**Supplementary Note: Residue swaps in a helical minibinder modelled against a BadM/Rrf2 family transcriptional regulator**

An arginine at the start of a target helix was the most distinctive feature of this site: its positive charge faced a cluster of acidic side chains on the binder. The target was a BadM/Rrf2 family transcriptional regulator from Alphaproteobacteria, and the binder was an 84-residue helical minibinder. All structures and binding effects described here were calculated, not measured at the bench.

Target sequence: MRLTSFTDYGLRMLMRLASAPCHAFTTAELATEFALSRNHLAKIAQRLAQAGIIETRRGGKGGACLALPPEQIRLGHVVRILEEGSALVECLGPSGTCTIDGSCRLKTRLKAAQRAFLDELDRATLADIALPPCPVDPA

Starting binder sequence: SAKAKAMAKVNKNDDRIDALYADPSISKKAKKLLKAGIDEVIDEYARYLDEHGEIPPSAESIEFKAKMMEDFLKEAEKIIKENN

Predicted structure:
Amino acid sequence: MRLTSFTDYGLRMLMRLASAPCHAFTTAELATEFALSRNHLAKIAQRLAQAGIIETRRGGKGGACLALPPEQIRLGHVVRILEEGSALVECLGPSGTCTIDGSCRLKTRLKAAQRAFLDELDRATLADIALPPCPVDPA
Amino acid sequence: SAKAKAMAKVNKNDDRIDALYADPSISKKAKKLLKAGIDEVIDEYARYLDEHGEIPPSAESIEFKAKMMEDFLKEAEKIIKENN
């Protein structure tokens, strides 16, 4: 079972935003931190903003900040949003290749395991994984 | 460094993309198709990272990303001509 790079970077973005919830981080700052294109980050941010987890601003001093307190953002909820349209286990995905699909006992157990994984993440919040505050220049 | 040089190419591509979206002579239809192609390149690179398990990405992976986008952007004029 593994998270996609999309979800990994989404969680890293949220961990950085949670480190300074009152500071709007620009796409350029985050792109530099993660060695990712600004347009790649923008896709991730769009998904999180559509789900109401972050707020984004347009323009030269635009940026992203959390739309909710970090202690109200459940990790399993974030992962469900970012993994939408894919499966954490390949057999459960759109390209799953289980040859006895309708009656596969393995698939039933893997669905239960995927649910348990997400339920465990829901026991934690973004506040639990926030990055340490960065000593940023307020100007 | 190799990583910094690769990121400079990525940033150059992003600047080109920003210029394309800011260009008022490019139709809304053409811009929508350009966005769809750019998104597809991003998705392909995300799949590459997933297959190689590279987070954070290596300099070689960043260079690969830059090349993929450069190749798409060479075709952007054709997309504009056909859909403007």

The arginine was target Arg38. In the starting model, binder Asp15 and Asp18, on helix 1, formed salt bridges with it, while Asp14 packed on it and hydrogen-bonded to its backbone. Nearby, Met7 and Val10 packed on target Ala35 and Ser37. Binder helix 2 ran past target Lys43, His40 and Asn39 towards Ser5 and Thr4, and Ile55, in the loop that followed, packed on target Ser5, Asp8 and Tyr9. Each mutant below was compared with the reference, meaning the best design up to that point.

1. The first mutant combined two swaps, Asp50 to Tyr and Ile55 to Asp. In the reference, the Asp50 side chain hydrogen-bonded to both the backbone and the side chain of target Ser5 and packed on Thr4, while Ile55 packed on Ser5, Asp8 and Tyr9. The pair was predicted to be severely damaging, and the reference stood. No reliable binding pose emerged, so new contacts could not be read. One plausible reason is that an acid at 55 suited neither the ring of Tyr9 nor the negative charge of Asp8, but the swaps were not separated.

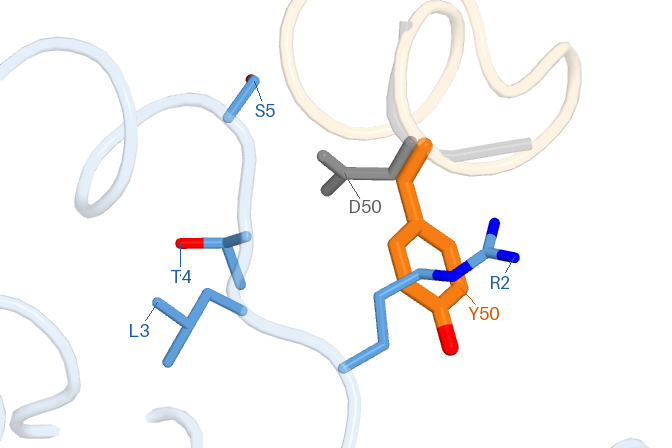
Close-up of Asp50 to Tyr, with the old side chain in gray, the new one in orange and target Arg2, Leu3, Thr4 and Ser5 in blue. Only one of the repeated predictions is pictured each time, with dashes for its possible hydrogen bonds; the text counts only contacts that most of the models share.

2. Asp18 to Gly was paired with Ile42 to Val. Asp18 had formed a salt bridge with target Arg38, and Ile42 had packed on Asn39, His40 and Lys43 from the middle of helix 2. This mutant scored far below the reference, which was kept. The model again gave no trustworthy placement. Glycine has no side chain with which to answer the arginine's charge, which may have contributed; the share due to the smaller valine is unknown.

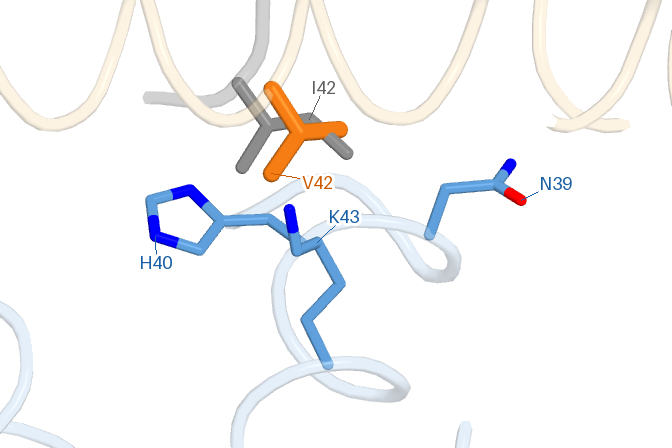
Close-up of Ile42 to Val, with target Asn39, His40 and Lys43.

3. Two helix positions changed together: Ile17 to Leu, where the isoleucine had only grazed target Asn39, and Ile42 to Tyr, where it had packed on Asn39, His40 and Lys43. The modelled interface deteriorated sharply, and the reference was unchanged. With no dependable pose, the contacts could not explain the result. Tyrosine is much larger than isoleucine and may have been hard to accommodate at 42, though this remains a guess.

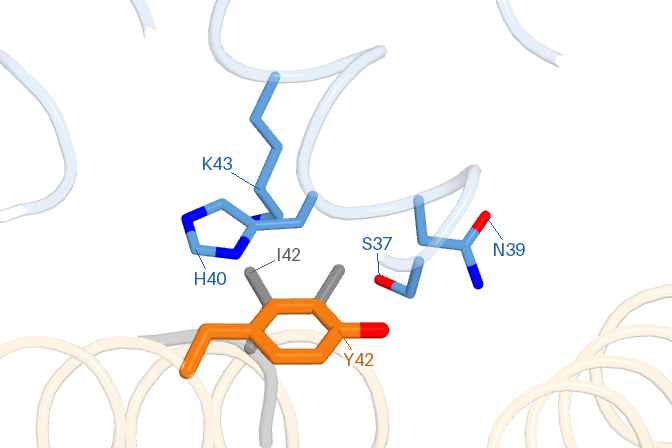
Close-up of Ile42 to Tyr, with target Ser37, Asn39, His40 and Lys43.

4. Ala46 to Phe was tested alone. The alanine had offered the target only a hydrogen bond from its backbone to Ser5. The swap was predicted to be tolerated, with no real gain or loss, so the reference was retained. Phe46 packed on target Ser5, Phe6, His40 and Ile44, and binder Tyr45 and Lys65 gained contacts with His40. Against this, Asp39 and Ile42 lost their packing on Lys43. The new aromatic packing was probably offset by such losses.

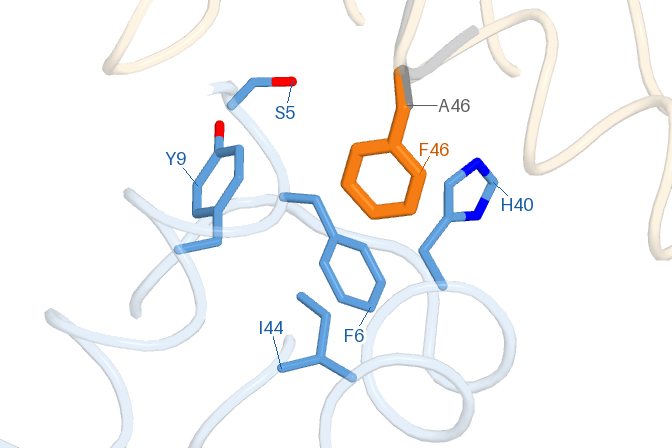
Close-up of Ala46 to Phe, with target Ser5, Phe6, Tyr9, His40 and Ile44.

5. Asp14 to Glu lengthened an acidic side chain that had packed on target Ser37 and Arg38 and hydrogen-bonded to Asn39 and to the backbone of Arg38. It came with Ile55 to Phe, at the loop position packed on Ser5, Asp8 and Tyr9. The mutant was predicted to bind worse, and the reference was kept. Glu14 preserved the earlier contacts and added a salt bridge with Arg38, whereas Phe55 held only Tyr9. The narrower contact at 55 is the likelier cause, but the pair leaves this unproven.

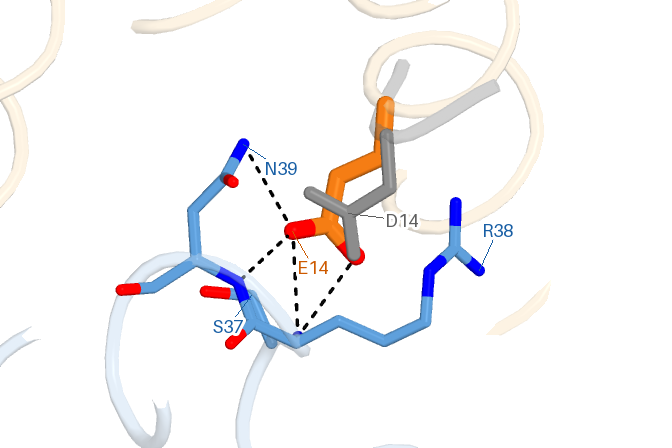
Close-up of Asp14 to Glu, with target Ser37, Arg38 and Asn39.

6. The next mutant carried Asp43 to Pro and Ala46 to Asp, both on helix 2. Asp43 had formed a salt bridge with target Lys43, and the backbone of Ala46 had hydrogen-bonded to Ser5. It scored below the reference, which remained in place. Pro43 made no lasting contact with the target, while Asp46 packed on Ser5 and Phe6 and hydrogen-bonded to His40. Binder Asp39 took up a salt bridge with Lys43. Proline carries no charge and tends to disrupt helices, which may have outweighed these gains.

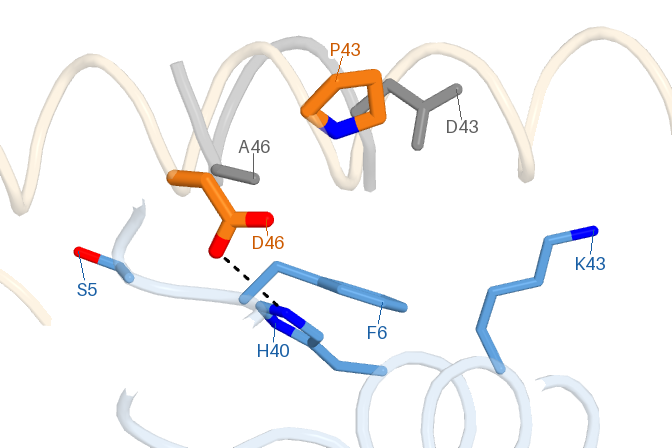
Close-up of Ala46 to Asp and Asp43 to Pro, with target Ser5, Phe6, His40 and Lys43.

7. Leu49 to Met exchanged one nonpolar side chain for another at a position packed on target Ser5. The mutant ranked level with the reference, and the swap was not carried forward. Met49 kept Ser5 and also reached Tyr9, but the backbone hydrogen bond from Ala46 to Ser5 disappeared, as did the packing of Ile55 on Tyr9. Similar size and polarity probably made the exchange nearly neutral.

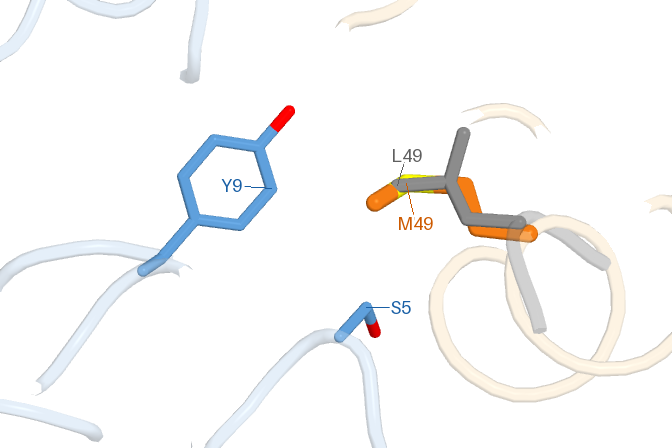
Close-up of Leu49 to Met, with target Ser5 and Tyr9.

8. Pro57 to Leu and Lys65 to Met were introduced together. Pro57 had lightly touched target Tyr9, Phe34 and Ala35, and Lys65 had brushed Ser37 and His40. The modelled interface improved, and both swaps entered the reference. The contacts did not explain why: Leu57 made only light contact with Tyr9, Ala35 and Leu36, Met65 had no stable partner, and Ile55 lost its packing on Ser5. Which swap helped could not be determined.

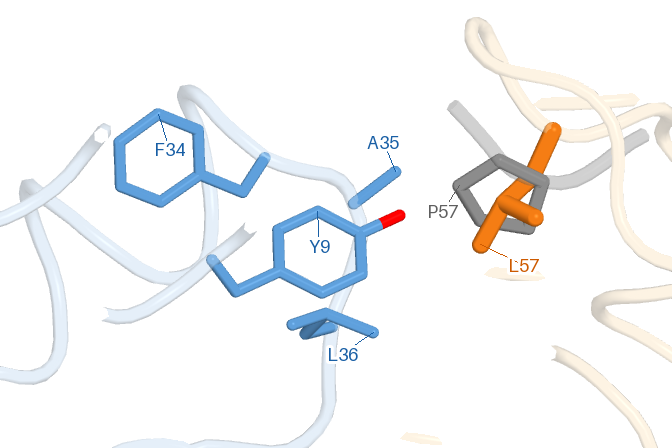
Close-up of Pro57 to Leu, with target Tyr9, Phe34, Ala35 and Leu36.

9. On this new reference, Asp50 to Tyr was combined with Ile55 to Trp. Asp50 still hydrogen-bonded through its side chain to the backbone and side chain of target Ser5, and through its own backbone to Arg2; Ile55 packed on Asp8 and Tyr9. The mutant was predicted to bind far worse and was set aside. Tyr50 kept Thr4 and the backbone link to Arg2 but lost Ser5. Trp55 packed on Tyr9 and Arg12, and binder Lys35 hydrogen-bonded to target Gln46. Loss of the acid's bonds to Ser5 is the likeliest explanation, although two positions had changed.

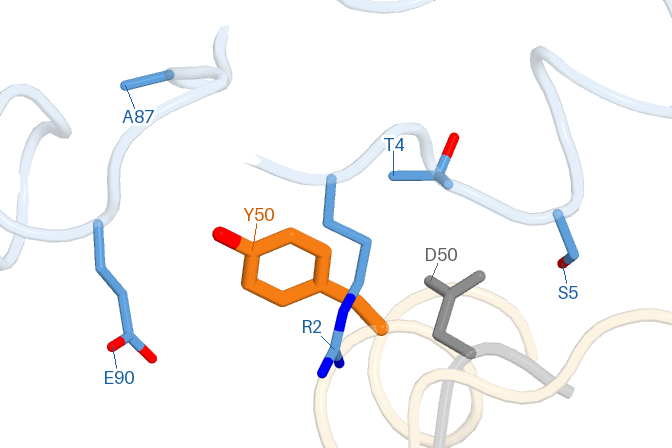
Close-up of Asp50 to Tyr, with target Arg2, Thr4, Ser5, Ala87 and Glu90.

10. Asp39 to Ser removed a negative charge near target Lys43, to which the aspartate's backbone was hydrogen-bonded. The effect was predicted to be neutral, and the reference kept its aspartate. Ser39 retained the backbone bond and added one from its side chain to the same lysine. A small polar group was apparently an adequate substitute for the acid here.

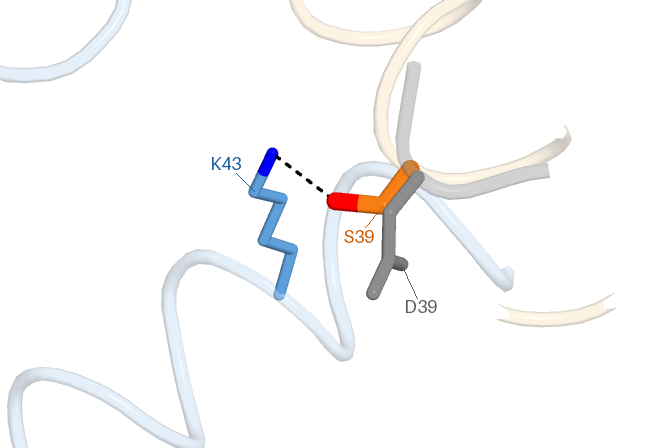
Close-up of Asp39 to Ser, with target Lys43.

11. Tyr45 to Phe removed a single hydroxyl group from a helix 2 side chain that lightly touched target His40. This swap was predicted to be advantageous and became part of the reference. Phe45 made light contact with Leu36 as well as His40, and Ile55 regained its packing on Ser5. A less polar ring probably sat more comfortably beside Leu36.

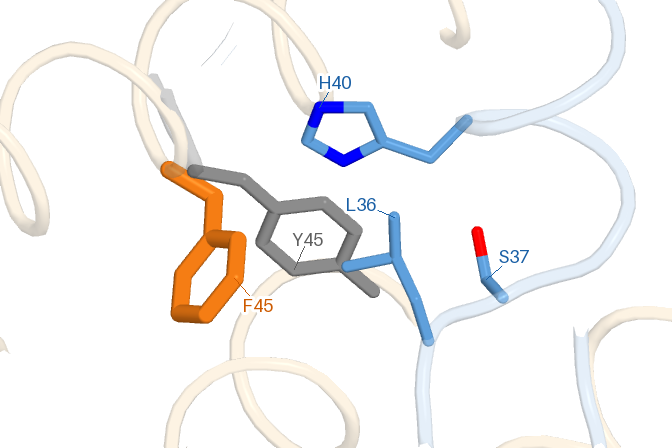
Close-up of Tyr45 to Phe, with target Leu36, Ser37 and His40.

12. Asp18 to Leu was joined by Phe45 to Leu. Asp18 formed a salt bridge with target Arg38, and Phe45 lay lightly against Leu36 and His40. The result was a very large predicted loss, and the reference was unaltered. The binder could not be placed with confidence, so any cause is uncertain. Leucine at 18 cannot pair with the arginine's charge, which is one likely contributor; the loss of the aromatic ring at 45 may be another.

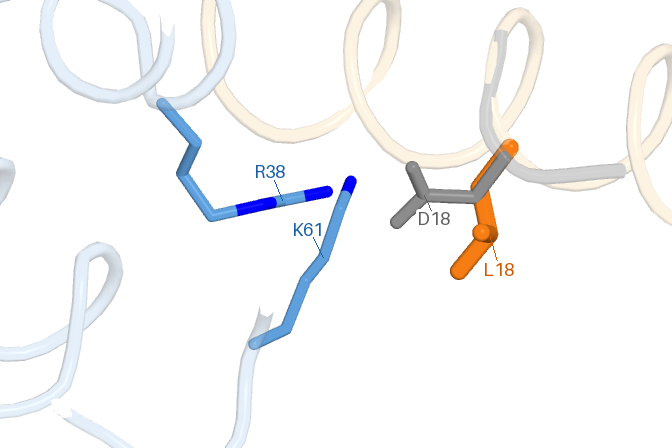
Close-up of Asp18 to Leu, laid onto the earlier design's pose, with target Arg38 and Lys61.

13. Here Asp50 to Tyr stood alone. The aspartate side chain hydrogen-bonded to the backbone and side chain of target Ser5 and packed on Thr4, while its backbone bonded to Arg2. Even by itself, the swap was predicted to be severely damaging, so Asp50 stayed. Tyr50 again kept Thr4 and the backbone bond to Arg2 but made no hydrogen bond to Ser5. The backbone bond from Ala46 to Ser5 was lost too, although Met65 now packed on His40. The missing polar contacts with Ser5 probably account for much of the loss.

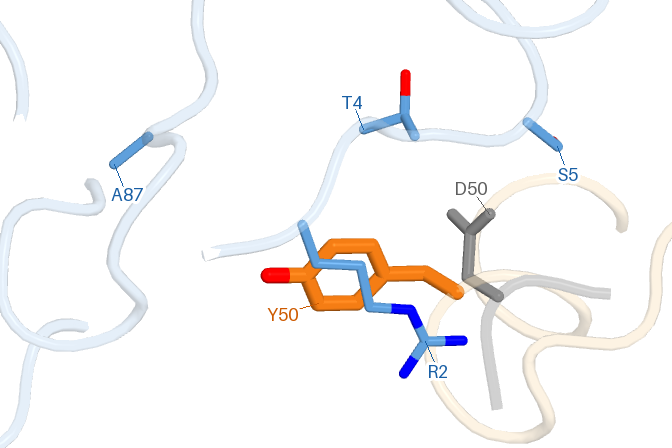
Close-up of Asp50 to Tyr, with target Arg2, Thr4, Ser5 and Ala87.

14. Pro24 to Glu and Leu57 to Asp altered two loops. Pro24 had no stable contact with the target, whereas Leu57 lightly touched Tyr9, Ala35 and Leu36. This mutant scored far below the reference, which was retained. Glu24 also remained without a target partner, and Asp57 lost the light contacts of the leucine. A charged group probably suited that largely nonpolar patch poorly, but an effect of the Pro24 swap on the binder itself cannot be excluded.

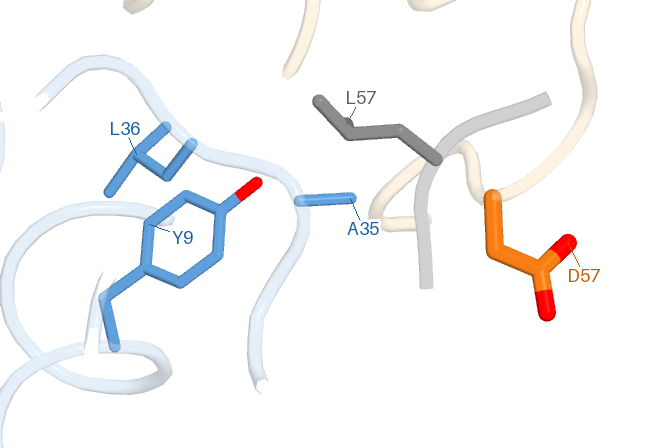
Close-up of Leu57 to Asp, with target Tyr9, Ala35 and Leu36.

15. Ile38 to Met was combined with Ala46 to Phe. Ile38 had no steady target contact, and Ala46 contributed its backbone hydrogen bond to Ser5. The pair was predicted to bind better, and both swaps were carried into the reference. Phe46 packed on target Ser5, Phe6, Tyr9, His40 and Ile44; Met38 lightly touched Asn39 and His40. Elsewhere, Met7 reached Leu36, Asp14 bonded to the backbone of Asn39, and Asp39 formed a salt bridge with Lys43, while Ile17 lost its packing on Asn39. The broad aromatic packing probably helped, though the pair does not show how much Met38 contributed.

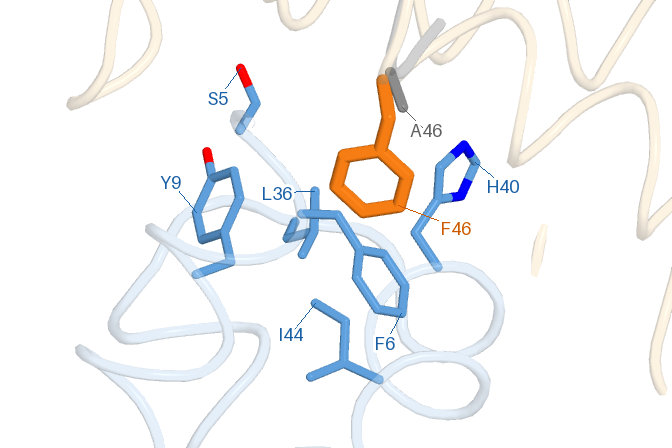
Close-up of Ala46 to Phe, with target Ser5, Phe6, Tyr9, Leu36, His40 and Ile44.

16. Asn11 to Gln, at a position that lightly touched target Arg38, accompanied Asp50 to Leu, at the position bonded to Ser5 and Arg2. The modelled interface deteriorated greatly, and neither swap was adopted. Gln11 touched Arg38 much as asparagine had. Leu50 packed on Arg2 and Thr4 and kept the backbone bond to Arg2, but a nonpolar side chain cannot hydrogen-bond to Ser5. That loss is the probable main cause.

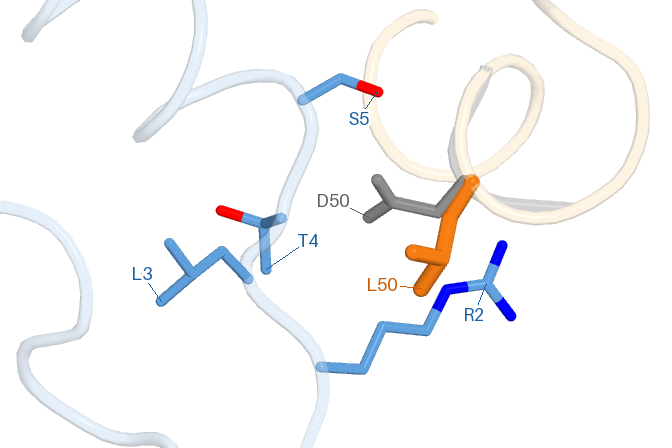
Close-up of Asp50 to Leu, with target Arg2, Leu3, Thr4 and Ser5.

17. Met7 to Val shortened a nonpolar side chain near the start of helix 1 that packed on target Ala35 and Leu36. The change was predicted to be tolerated, with no meaningful difference, and methionine remained in the reference. Val7 had no lasting contact with the target. The methionine's packing therefore seemed to add little to the predicted binding.

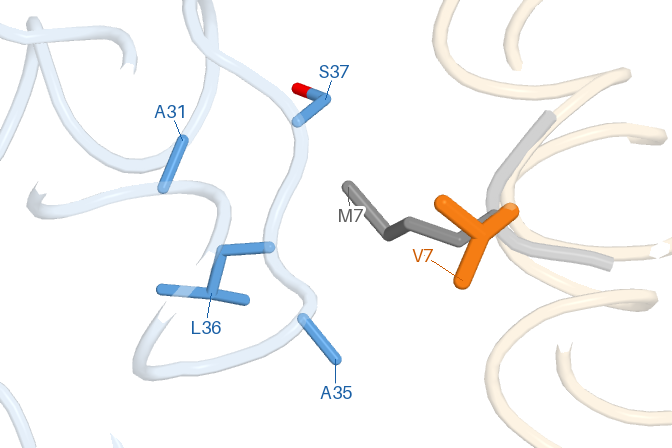
Close-up of Met7 to Val, with target Ala31, Ala35, Leu36 and Ser37.

18. Leu49 to Tyr placed a larger, partly polar ring where leucine packed on target Ser5. The mutant was predicted to bind worse, and Leu49 was kept. Tyr49 only skimmed Ser5. Farther away, Met7 lost Leu36, Asp14 lost its bond to the backbone of Asn39, and Met69 lost His40. The bulk of tyrosine probably fitted this position poorly.

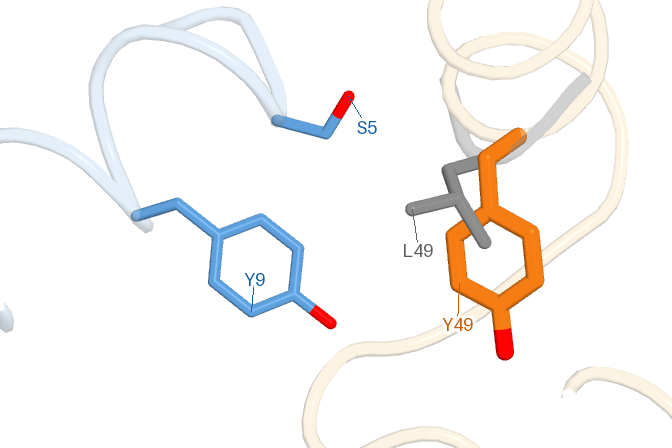
Close-up of Leu49 to Tyr, with target Ser5 and Tyr9.

19. Asp39 to Tyr replaced an acid that packed on target Lys43 and formed a salt bridge with it. This mutant scored neither clearly above nor clearly below the reference, which was left as it was. Tyr39 packed on Lys43 and Gln46 and hydrogen-bonded to Gln46, while the backbone bond from Asp50 to Arg2 was lost. The new contacts probably compensated for the missing charge pair.

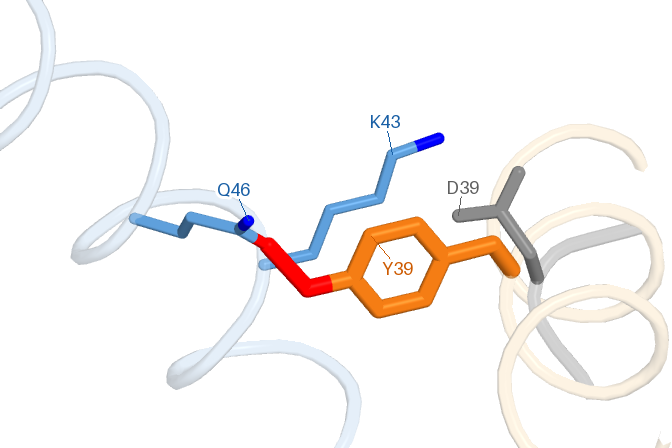
Close-up of Asp39 to Tyr, with target Lys43 and Gln46.

The best design overall was therefore the reference established by mutant 15, carrying Ile38 to Met, Tyr45 to Phe, Ala46 to Phe, Pro57 to Leu and Lys65 to Met. It was predicted to bind far better than the starting design, with a confidently modelled interface.

Final binder sequence: SAKAKAMAKVNKNDDRIDALYADPSISKKAKKLLKAGMDEVIDEFFRYLDEHGEIPLSAESIEFMAKMMEDFLKEAEKIIKENN

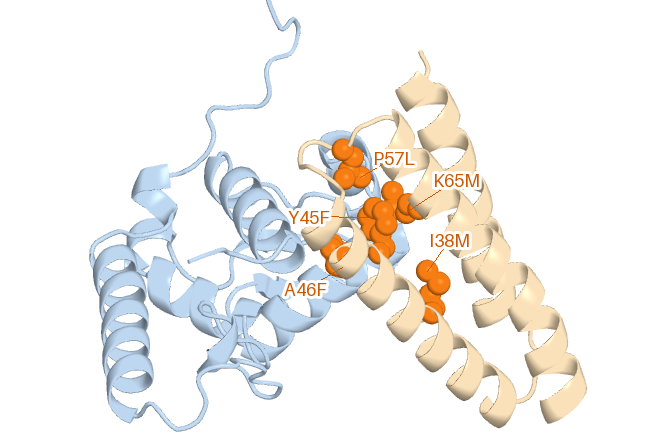
The whole final complex, with the target in pale blue, the binder in pale orange and the side chains that differ from the start as orange spheres.

What the target wants from a binder

The predictions most clearly favored an aspartate at binder position 50, where its side chain could hydrogen-bond to target Ser5. Tyrosine there was strongly damaging even alone, and leucine was no better in a paired mutant. Acidic side chains also suited target Arg38. Both replacements of Asp18 accompanied large losses, but always beside a second swap, so keeping that acid is sensible rather than proven.

Around target Ser5, Phe6, Tyr9, His40 and Ile44, the predictions favored a large aromatic side chain at position 46, with a caveat: phenylalanine was neutral alone in the starting design and advantageous only later, alongside Met38. Phenylalanine was preferred to tyrosine at 45. At 49, leucine or methionine served, while tyrosine did not. Leucine at 57 belonged to a favorable pair and aspartate to a damaging one, which suggests avoiding charge near Tyr9, Ala35 and Leu36. Isoleucine at 42 and 55 was best left alone, since every mutant that changed either scored lower, though never in isolation.

Other positions were more forgiving. Position 39 accepted aspartate, serine or tyrosine near Lys43, and position 7 accepted valine despite the lost packing. Proline at 43 is best avoided, since it removes an acid facing Lys43 within a helix, although its only test was a paired one. Overall, the predictions favored keeping the acids that answer Ser5 and Arg38, and filling the neighboring nonpolar and aromatic surface with side chains that bring no charge.